Side-chain swaps in a minibinder against a barstar family protein

The target is a barstar family protein from Gammaproteobacteria.

Target sequence: MTMKSFFVRLDPLISSADEFLKSMYYLLWFPGYFGFNWNSLYDCLRDFEWISYTKIVIEHDSLPNIPDFELKIYLEILRDAVIDWEKDESHQLEVVFYEKNRMRIYNILMRD

Starting binder sequence: NEVRQRFRDLLRLYELMEAGKESPELHEEAKAFARKLGYRYVSVSEEEDDDPDYYWIVDTFRLSDGSELPIERRIRRQ

Predicted structure:
Amino acid sequence: MTMKSFFVRLDPLISSADEFLKSMYYLLWFPGYFGFNWNSLYDCLRDFEWISYTKIVIEHDSLPNIPDFELKIYLEILRDAVIDWEKDESHQLEVVFYEKNRMRIYNILMRD
Amino acid sequence: NEVRQRFRDLLRLYELMEAGKESPELHEEAKAFARKLGYRYVSVSEEEDDDPDYYWIVDTFRLSDGSELPIERRIRRQ
């Protein structure tokens, strides 16, 4: 039986952290206790008990237009989640970016 | 269509690029991985370090959309 994926695509026009967190909440079906902050996002991306699909794919057509310090927090949350799900067979988390953003992602994650 | 990459592959590339700054073997691995991701080798250059005891060898790669990727190795002057 072929693995089915839960696929979501972030709105490229997102321009605030609040708007971004709301988008994640709706797209990924976060439970009602979601706190609409980065700590809550960290917890939800490492849980997924409410999603019955094994594979979850989060695709970014662009990086959210939010301050670099918050973008760094988001990218670190994603990095940790992707790595941690490799240790757990209940879900697979795949995160996708456009190649054109690779150096900006590199500079944010590897700076300091 | 724009080229898409899995974040896990980008994280591996970044790890190899950073480790390859101080390791010739991992430097070569970084270049090989960049080729796997679709980059083509363009040029090599030397760049100065703020510390005059060192300099950089920079291998520049290019993707089909024109974006460039520098892969660097730090060399101690003898």

All structures and binding outcomes described here are computed predictions rather than measurements.

(1) The variant under evaluation is V3I+F7L+L11I, and it is predicted to bind about as tightly as the template, the best design so far, which here is the starting sequence. In the binder's first helix, Leu7 keeps the contacts of Phe7 with target Leu78, Val95 and Phe97 and its backbone hydrogen bond to Val95, but no longer reaches Arg79 or Leu109. Binder Ile3 and Ile11 meet target Glu99 and Arg79 as their predecessors do. These conservative swaps seem tolerated together, and the template is unchanged.

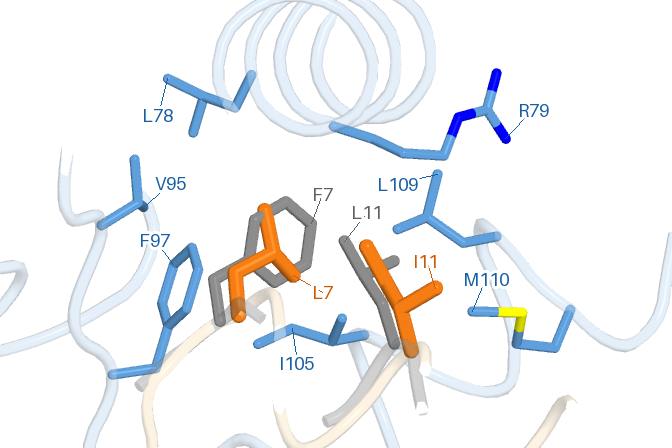
F7L and L11I near target Leu78, Arg79, Val95 and Phe97, with old side chains in gray, new ones in orange and target residues in blue. Each close-up shows one of several predicted models, with close polar atoms joined by dashes; the discussion ignores those that don't recur across predictions.

(2) As far as predicted binding goes, F7M+R8Y+Y14I is detrimental. Binder Met7 falls short of target Leu109, and Tyr8 still lies against target Val82 and Glu86 but cannot replace the arginine's salt bridge to Glu86. Binder Ile14 gives up the tyrosine's contact with target Ile105 and its hydrogen bond to the Arg102 backbone. Any of these losses along the helix could be responsible, and no swap is kept.

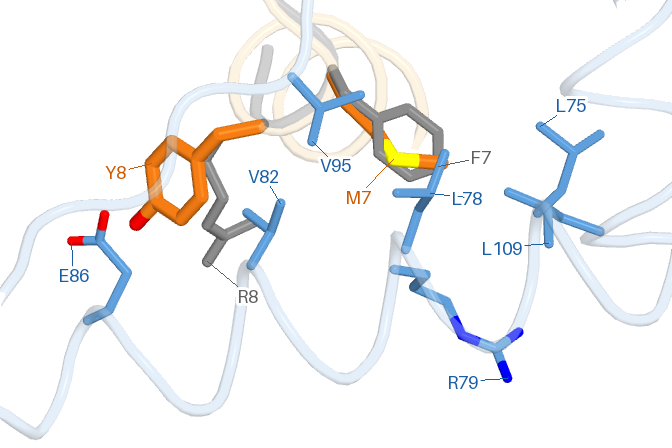
F7M and R8Y beside target Leu78, Val82, Glu86 and Leu109.

(3) The status of F7E+L13N+Y39N is a predicted affinity greatly diminished versus the template. The variant cannot be placed reliably on the target, so only the old contacts offer guidance. Binder Phe7 occupies a largely hydrophobic pocket, where burying a carboxylate is probably costly. The other swaps alter binder Leu13, which grazes target Arg102, and loop residue Tyr39, which hydrogen bonds to target Glu99 and Arg102. The template stands.

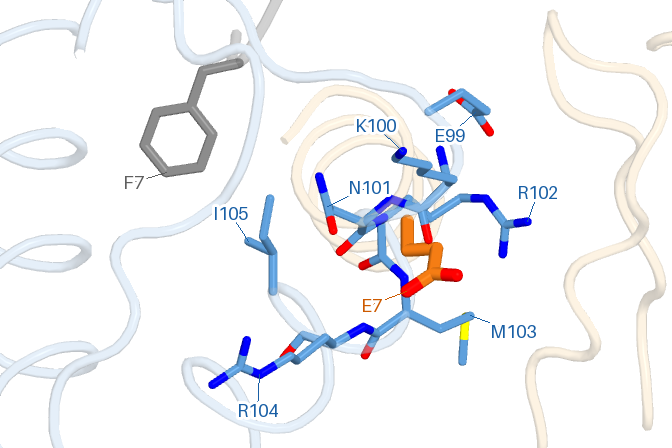
F7E, with the variant overlaid on the template's pose and target residues Glu99 to Ile105 drawn.

(4) When R4N+R6W+D65R is tried, modelled binding drops sharply. The binder adopts a different pose, in which Trp6 lies among target Phe97, Arg102, Ile105 and Tyr106, whereas Arg6 rests against Glu94. In the same first strand, binder Asn4 lacks the salt bridge from Arg4 to target Glu59, and in a binder loop Arg65 finds no consistent partner. Losing a charged anchor while gaining a large aromatic group may encourage the shift. The variant is set aside.

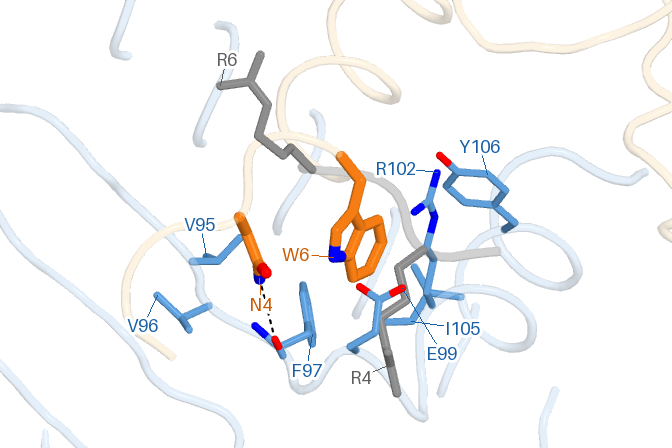
R4N and R6W near target Val96, Phe97, Arg102 and Tyr106, with the old binder overlaid on the new pose.

(5) The L10Y+L13Q+Y14V combination severely compromises predicted affinity. No dependable arrangement of the complex emerges. In the template, binder Leu10 and, marginally, Leu13 touch target Arg102, while Tyr14 covers target Ile105, Tyr106 and Met110. Enlarging one residue, making another polar and shrinking the third plausibly spoils the fit of this helix face, and the template is retained.

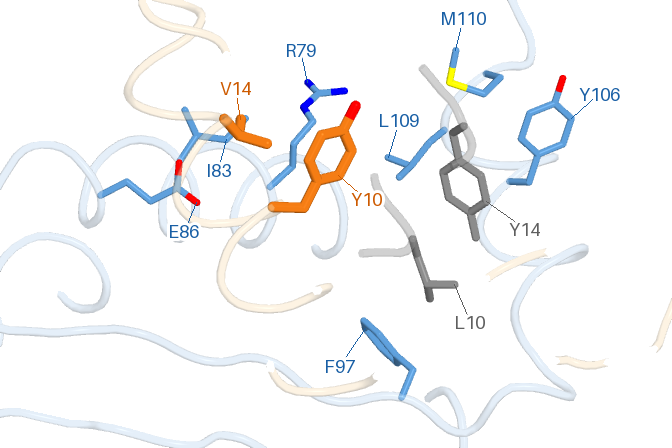
Y14V and L10Y, with the variant overlaid on the template's pose and target Phe97, Tyr106, Leu109 and Met110 among the residues drawn.

(6) According to the calculations, R6K+F7V appears to compromise binding heavily. The position of the binder is again uncertain. Lysine preserves the charge at binder position 6, next to target Glu94, so suspicion falls mainly on Val7, which is probably too short to fill the phenylalanine's pocket and is less suited to a helix. The swaps are not tested separately, and neither is kept.

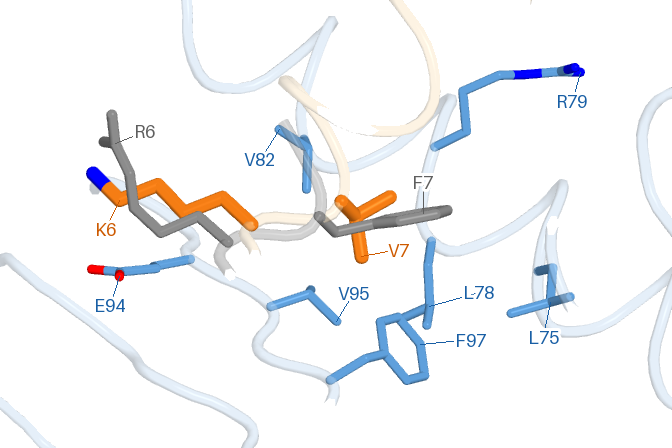
F7V and R6K with target Leu78, Glu94, Val95 and Phe97.

(7) It is R6T+S67Q that is evaluated next, and the result is predicted to be a tighter binder than the template. In the binder's fourth strand, Gln67 trades the serine's hydrogen bond to target Arg102 for one to the Met103 backbone, and also leans against that methionine. Binder Thr6 only brushes target Glu94, Val95 and Val96, although threonine generally suits a strand. Nearby, binder Arg4 gains a salt bridge to target Glu94 and Gln5 redirects a hydrogen bond from target Glu99 to Arg102, while binder Tyr14 loses its hold on target Arg102 and Ile105. Either swap may supply the gain, and both enter the template.

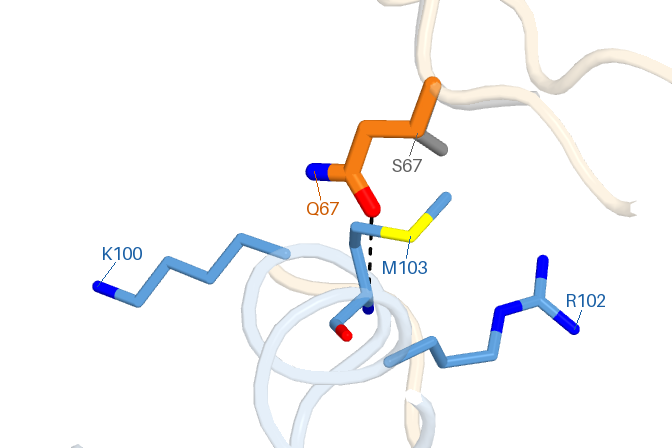
S67Q beside target Lys100, Arg102 and Met103, with the old binder overlaid on the new pose.

(8) For computed binding to the target, Q5E+R8L+E68D is detrimental. Binder Glu5 keeps its backbone pairing with target Phe97 and forms a salt bridge to Arg102. Binder Leu8 touches target Val82 but forfeits the salt bridge to Glu86, and Asp68, like the glutamate it replaces, hardly engages target Met103. The new ion pair may not repay the lost one, and the template stays as it is.

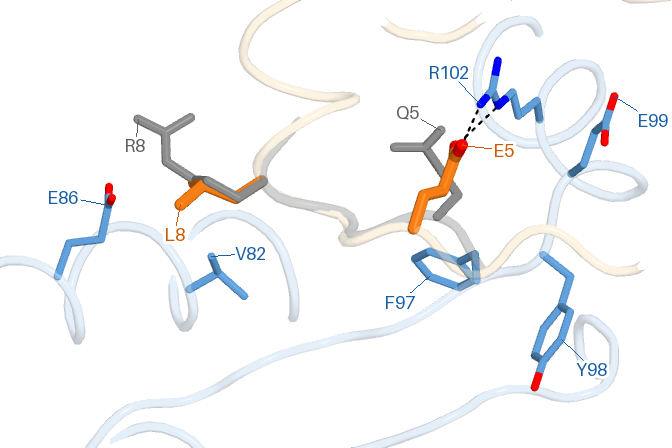
Q5E and R8L with target Val82, Glu86, Phe97 and Arg102.

(9) With R8S+Y14F+Q67E, expected affinity stands far below that of the template. Binder Ser8 scarcely reaches target Glu86, so that salt bridge is missing once more. Binder Phe14 gains contact with target Ile105 but loses the tyrosine's hydrogen bond to the Tyr106 backbone, and Glu67 loses the bond to the backbone of target Met103. The combined loss of polar links is a likely cause, and the variant is not carried forward.

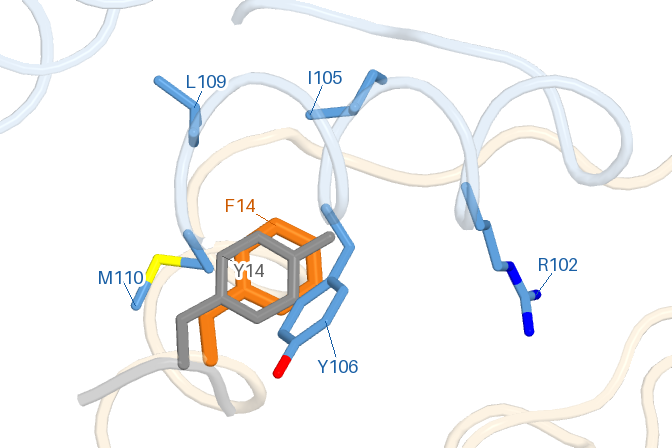
Y14F against target Arg102, Ile105, Tyr106 and Met110.

(10) On trying V3H+F7I, binding falls steeply in the model. Binder His3 preserves the backbone pairing with target Glu99, and Ile7 touches every target residue that Phe7 does, as well as Val82. These local contacts do not explain the result. Elsewhere, binder Arg4 loses its bridge to target Glu94, and binder Tyr14 and Met17 lose interactions with target Tyr106, so the β-branched isoleucine may seat the helix differently. The template is kept.

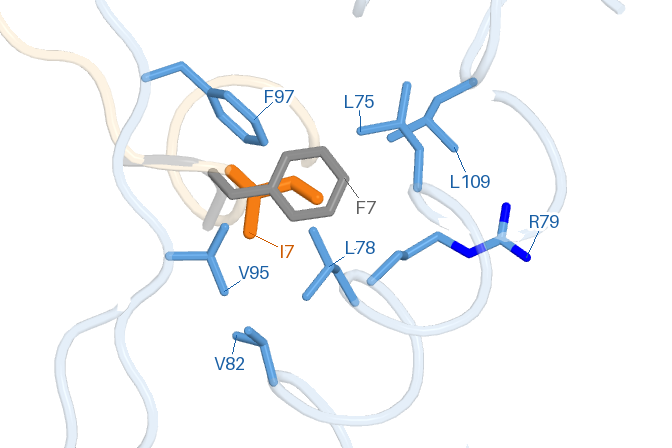
F7I among target Leu78, Arg79, Val82, Val95, Phe97 and Leu109.

(11) The E2Y+F7L pair boosts predicted affinity for the target. Near the binder's N terminus, Tyr2 rests against target Tyr98 and gives up the glutamate's salt bridge to Lys100. Binder Leu7 again contacts target Leu78, Val95 and Phe97, while binder Leu63 and Gln67 gain interactions with target Glu99. Since F7L also occurs in the neutral first variant, the aromatic contact at position 2 is a plausible source of the gain, though the backgrounds differ. Both swaps pass into the template.

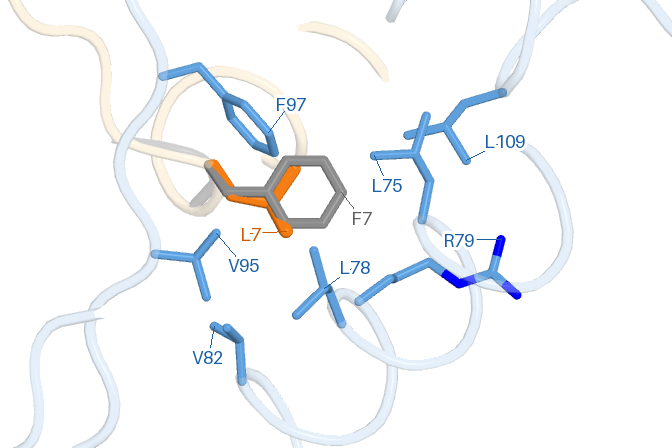
F7L among target Leu78, Val95, Phe97 and Leu109.

(12) Judging by the prediction, L63W+Q67E appears to compromise binding. In the binder's third strand, Trp63 keeps the leucine's contact with target Arg102 but not with Glu99. Binder Glu67 gains a salt bridge to target Arg102 but no longer bonds to the Glu99 backbone, and binder Val3 loses its own backbone pairing with Glu99. The gains around Arg102 seem not to offset this loosening, and neither swap is adopted.

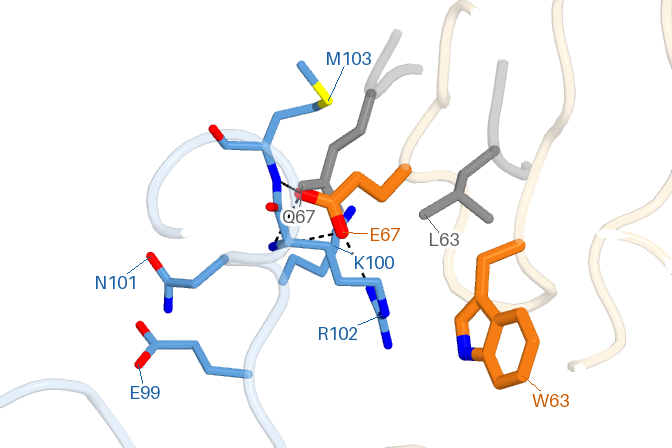
Q67E and L63W beside target Glu99, Lys100, Arg102 and Met103.

(13) Under evaluation here is T6R+L63F, which yields a much looser predicted binder than the template. Binder Arg6 touches target Glu94 as the threonine does, while Phe63 retains target Glu99 but loses Arg102. Binder Gln5 also lets go of that arginine, and binder Arg4 comes close to the like charge of target Arg9, as in the starting design. This fits a preference for threonine at position 6, for leucine at position 63, or both, and the template keeps those residues.

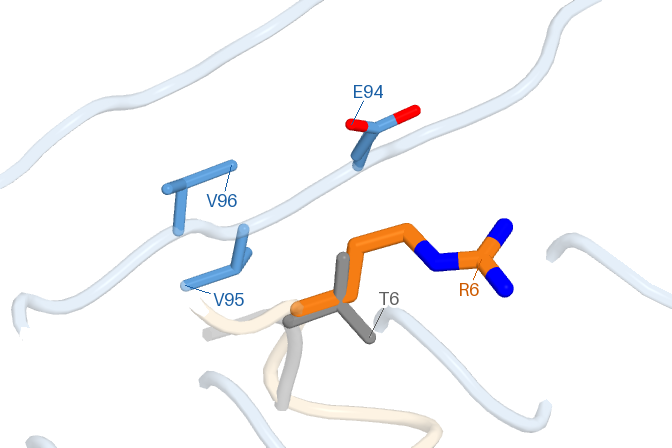
T6R next to target Glu94, Val95 and Val96.

(14) Where modelled binding is concerned, L10E+L11Y is strongly detrimental. Binder Glu10 forms a salt bridge with target Arg102, but loses the leucine's contact with Ile105 and brings a charge up against Phe97. The bulkier binder Tyr11 extends from target Arg79 to Ile83, and binder Gln67 loses its hydrogen bonds to the target backbone. Partial burial of the carboxylate or displacement by the tyrosine could account for the result. The template is unchanged.

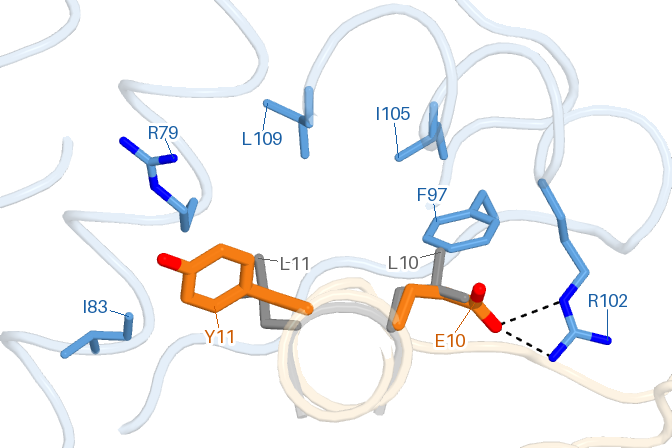
L10E and L11Y with target Arg79, Ile83, Phe97, Arg102 and Ile105.

(15) The status of L7F+Y14F+Y39D is a predicted affinity improved over the template. The restored binder Phe7 again reaches target Arg79 and Leu109. Binder Phe14 lacks the tyrosine's hydrogen bond but spreads over target Arg102 and Ile105 as well as Tyr106 and Met110. In the binder loop, Asp39 forms a salt bridge to target Arg102, despite lying near the like charge of Glu99. No single swap can be credited, although the presence of Y14F suggests that its companions weighed more in the failure of variant 9. All three join the template.

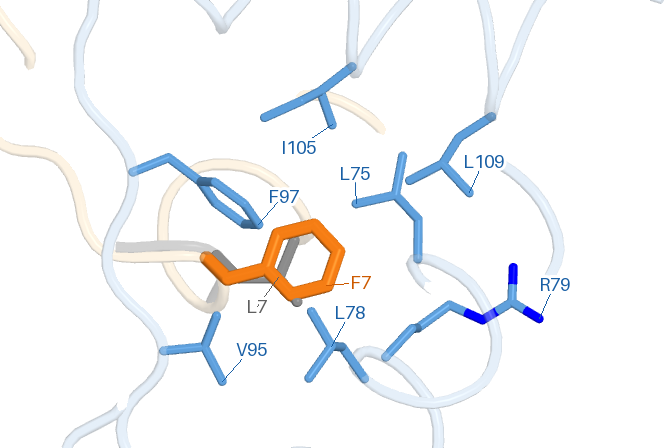
L7F among target Leu78, Arg79, Val95, Phe97 and Leu109.

(16) When F7Y+E18M is tried, computed binding drops markedly. Binder Tyr7 hydrogen bonds to the backbone of target Leu75 but loses Leu109, while Met18 touches target Met110 just as the glutamate does. Binder Leu13 and Phe14 also part from target Arg102. The pocket may admit the hydroxyl only by displacing the helix, though an effect of Met18 cannot be excluded. Neither swap is kept.

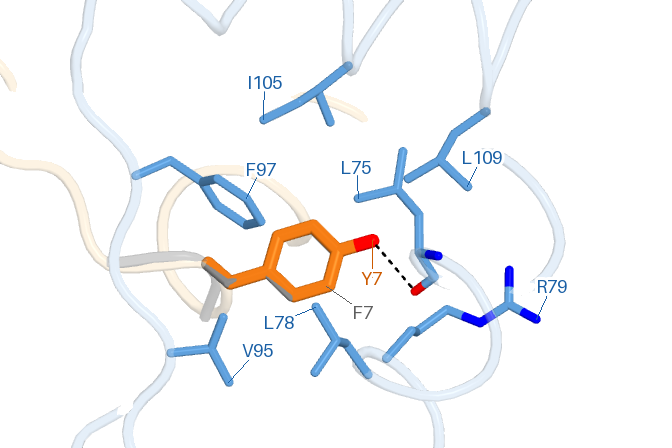
F7Y with target Leu75, Leu78, Phe97 and Leu109.

The best design overall is variant 15, which differs from the start by E2Y+R6T+Y14F+Y39D+S67Q. It is predicted to bind far better than the starting design, and its interface is modelled with confidence.

Final binder sequence: NYVRQTFRDLLRLFELMEAGKESPELHEEAKAFARKLGDRYVSVSEEEDDDPDYYWIVDTFRLSDGQELPIERRIRRQ

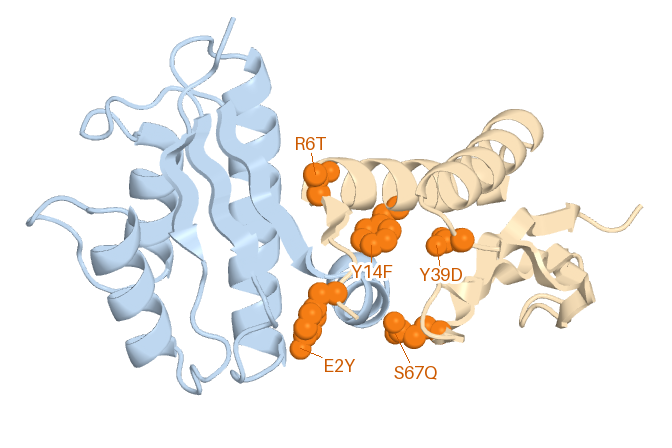
The final complex, with the target in pale blue, the binder in pale orange and the side chains that differ from the start as orange spheres.

The predictions favor a binder that pairs its backbone with target Val95, Phe97 and Glu99 through positions 7, 5 and 3, and lays a helix across the neighboring hydrophobic surface. Binder position 7 is best served by phenylalanine or leucine, since every variant with glutamate, valine, isoleucine, methionine or tyrosine there fares worse, albeit always alongside other swaps. Along the same helix, the preferred designs carry Arg8 to pair with target Glu86, Leu10 against target Arg102, and an aromatic ring at position 14 over target Tyr106 and Met110.

Outside the helix, the predictions favor binder Tyr2 against target Tyr98, Arg4 opposite target Glu59, and threonine at position 6. Binder Gln5, Asp39, Leu63 and Gln67 together suit the target stretch from Glu99 to Met103. The changes to avoid appear to be removing Arg4 or Arg8, shrinking position 14, placing an aromatic ring at position 63, and adding a salt bridge to target Arg102 at the expense of existing hydrogen bonds or hydrophobic contacts.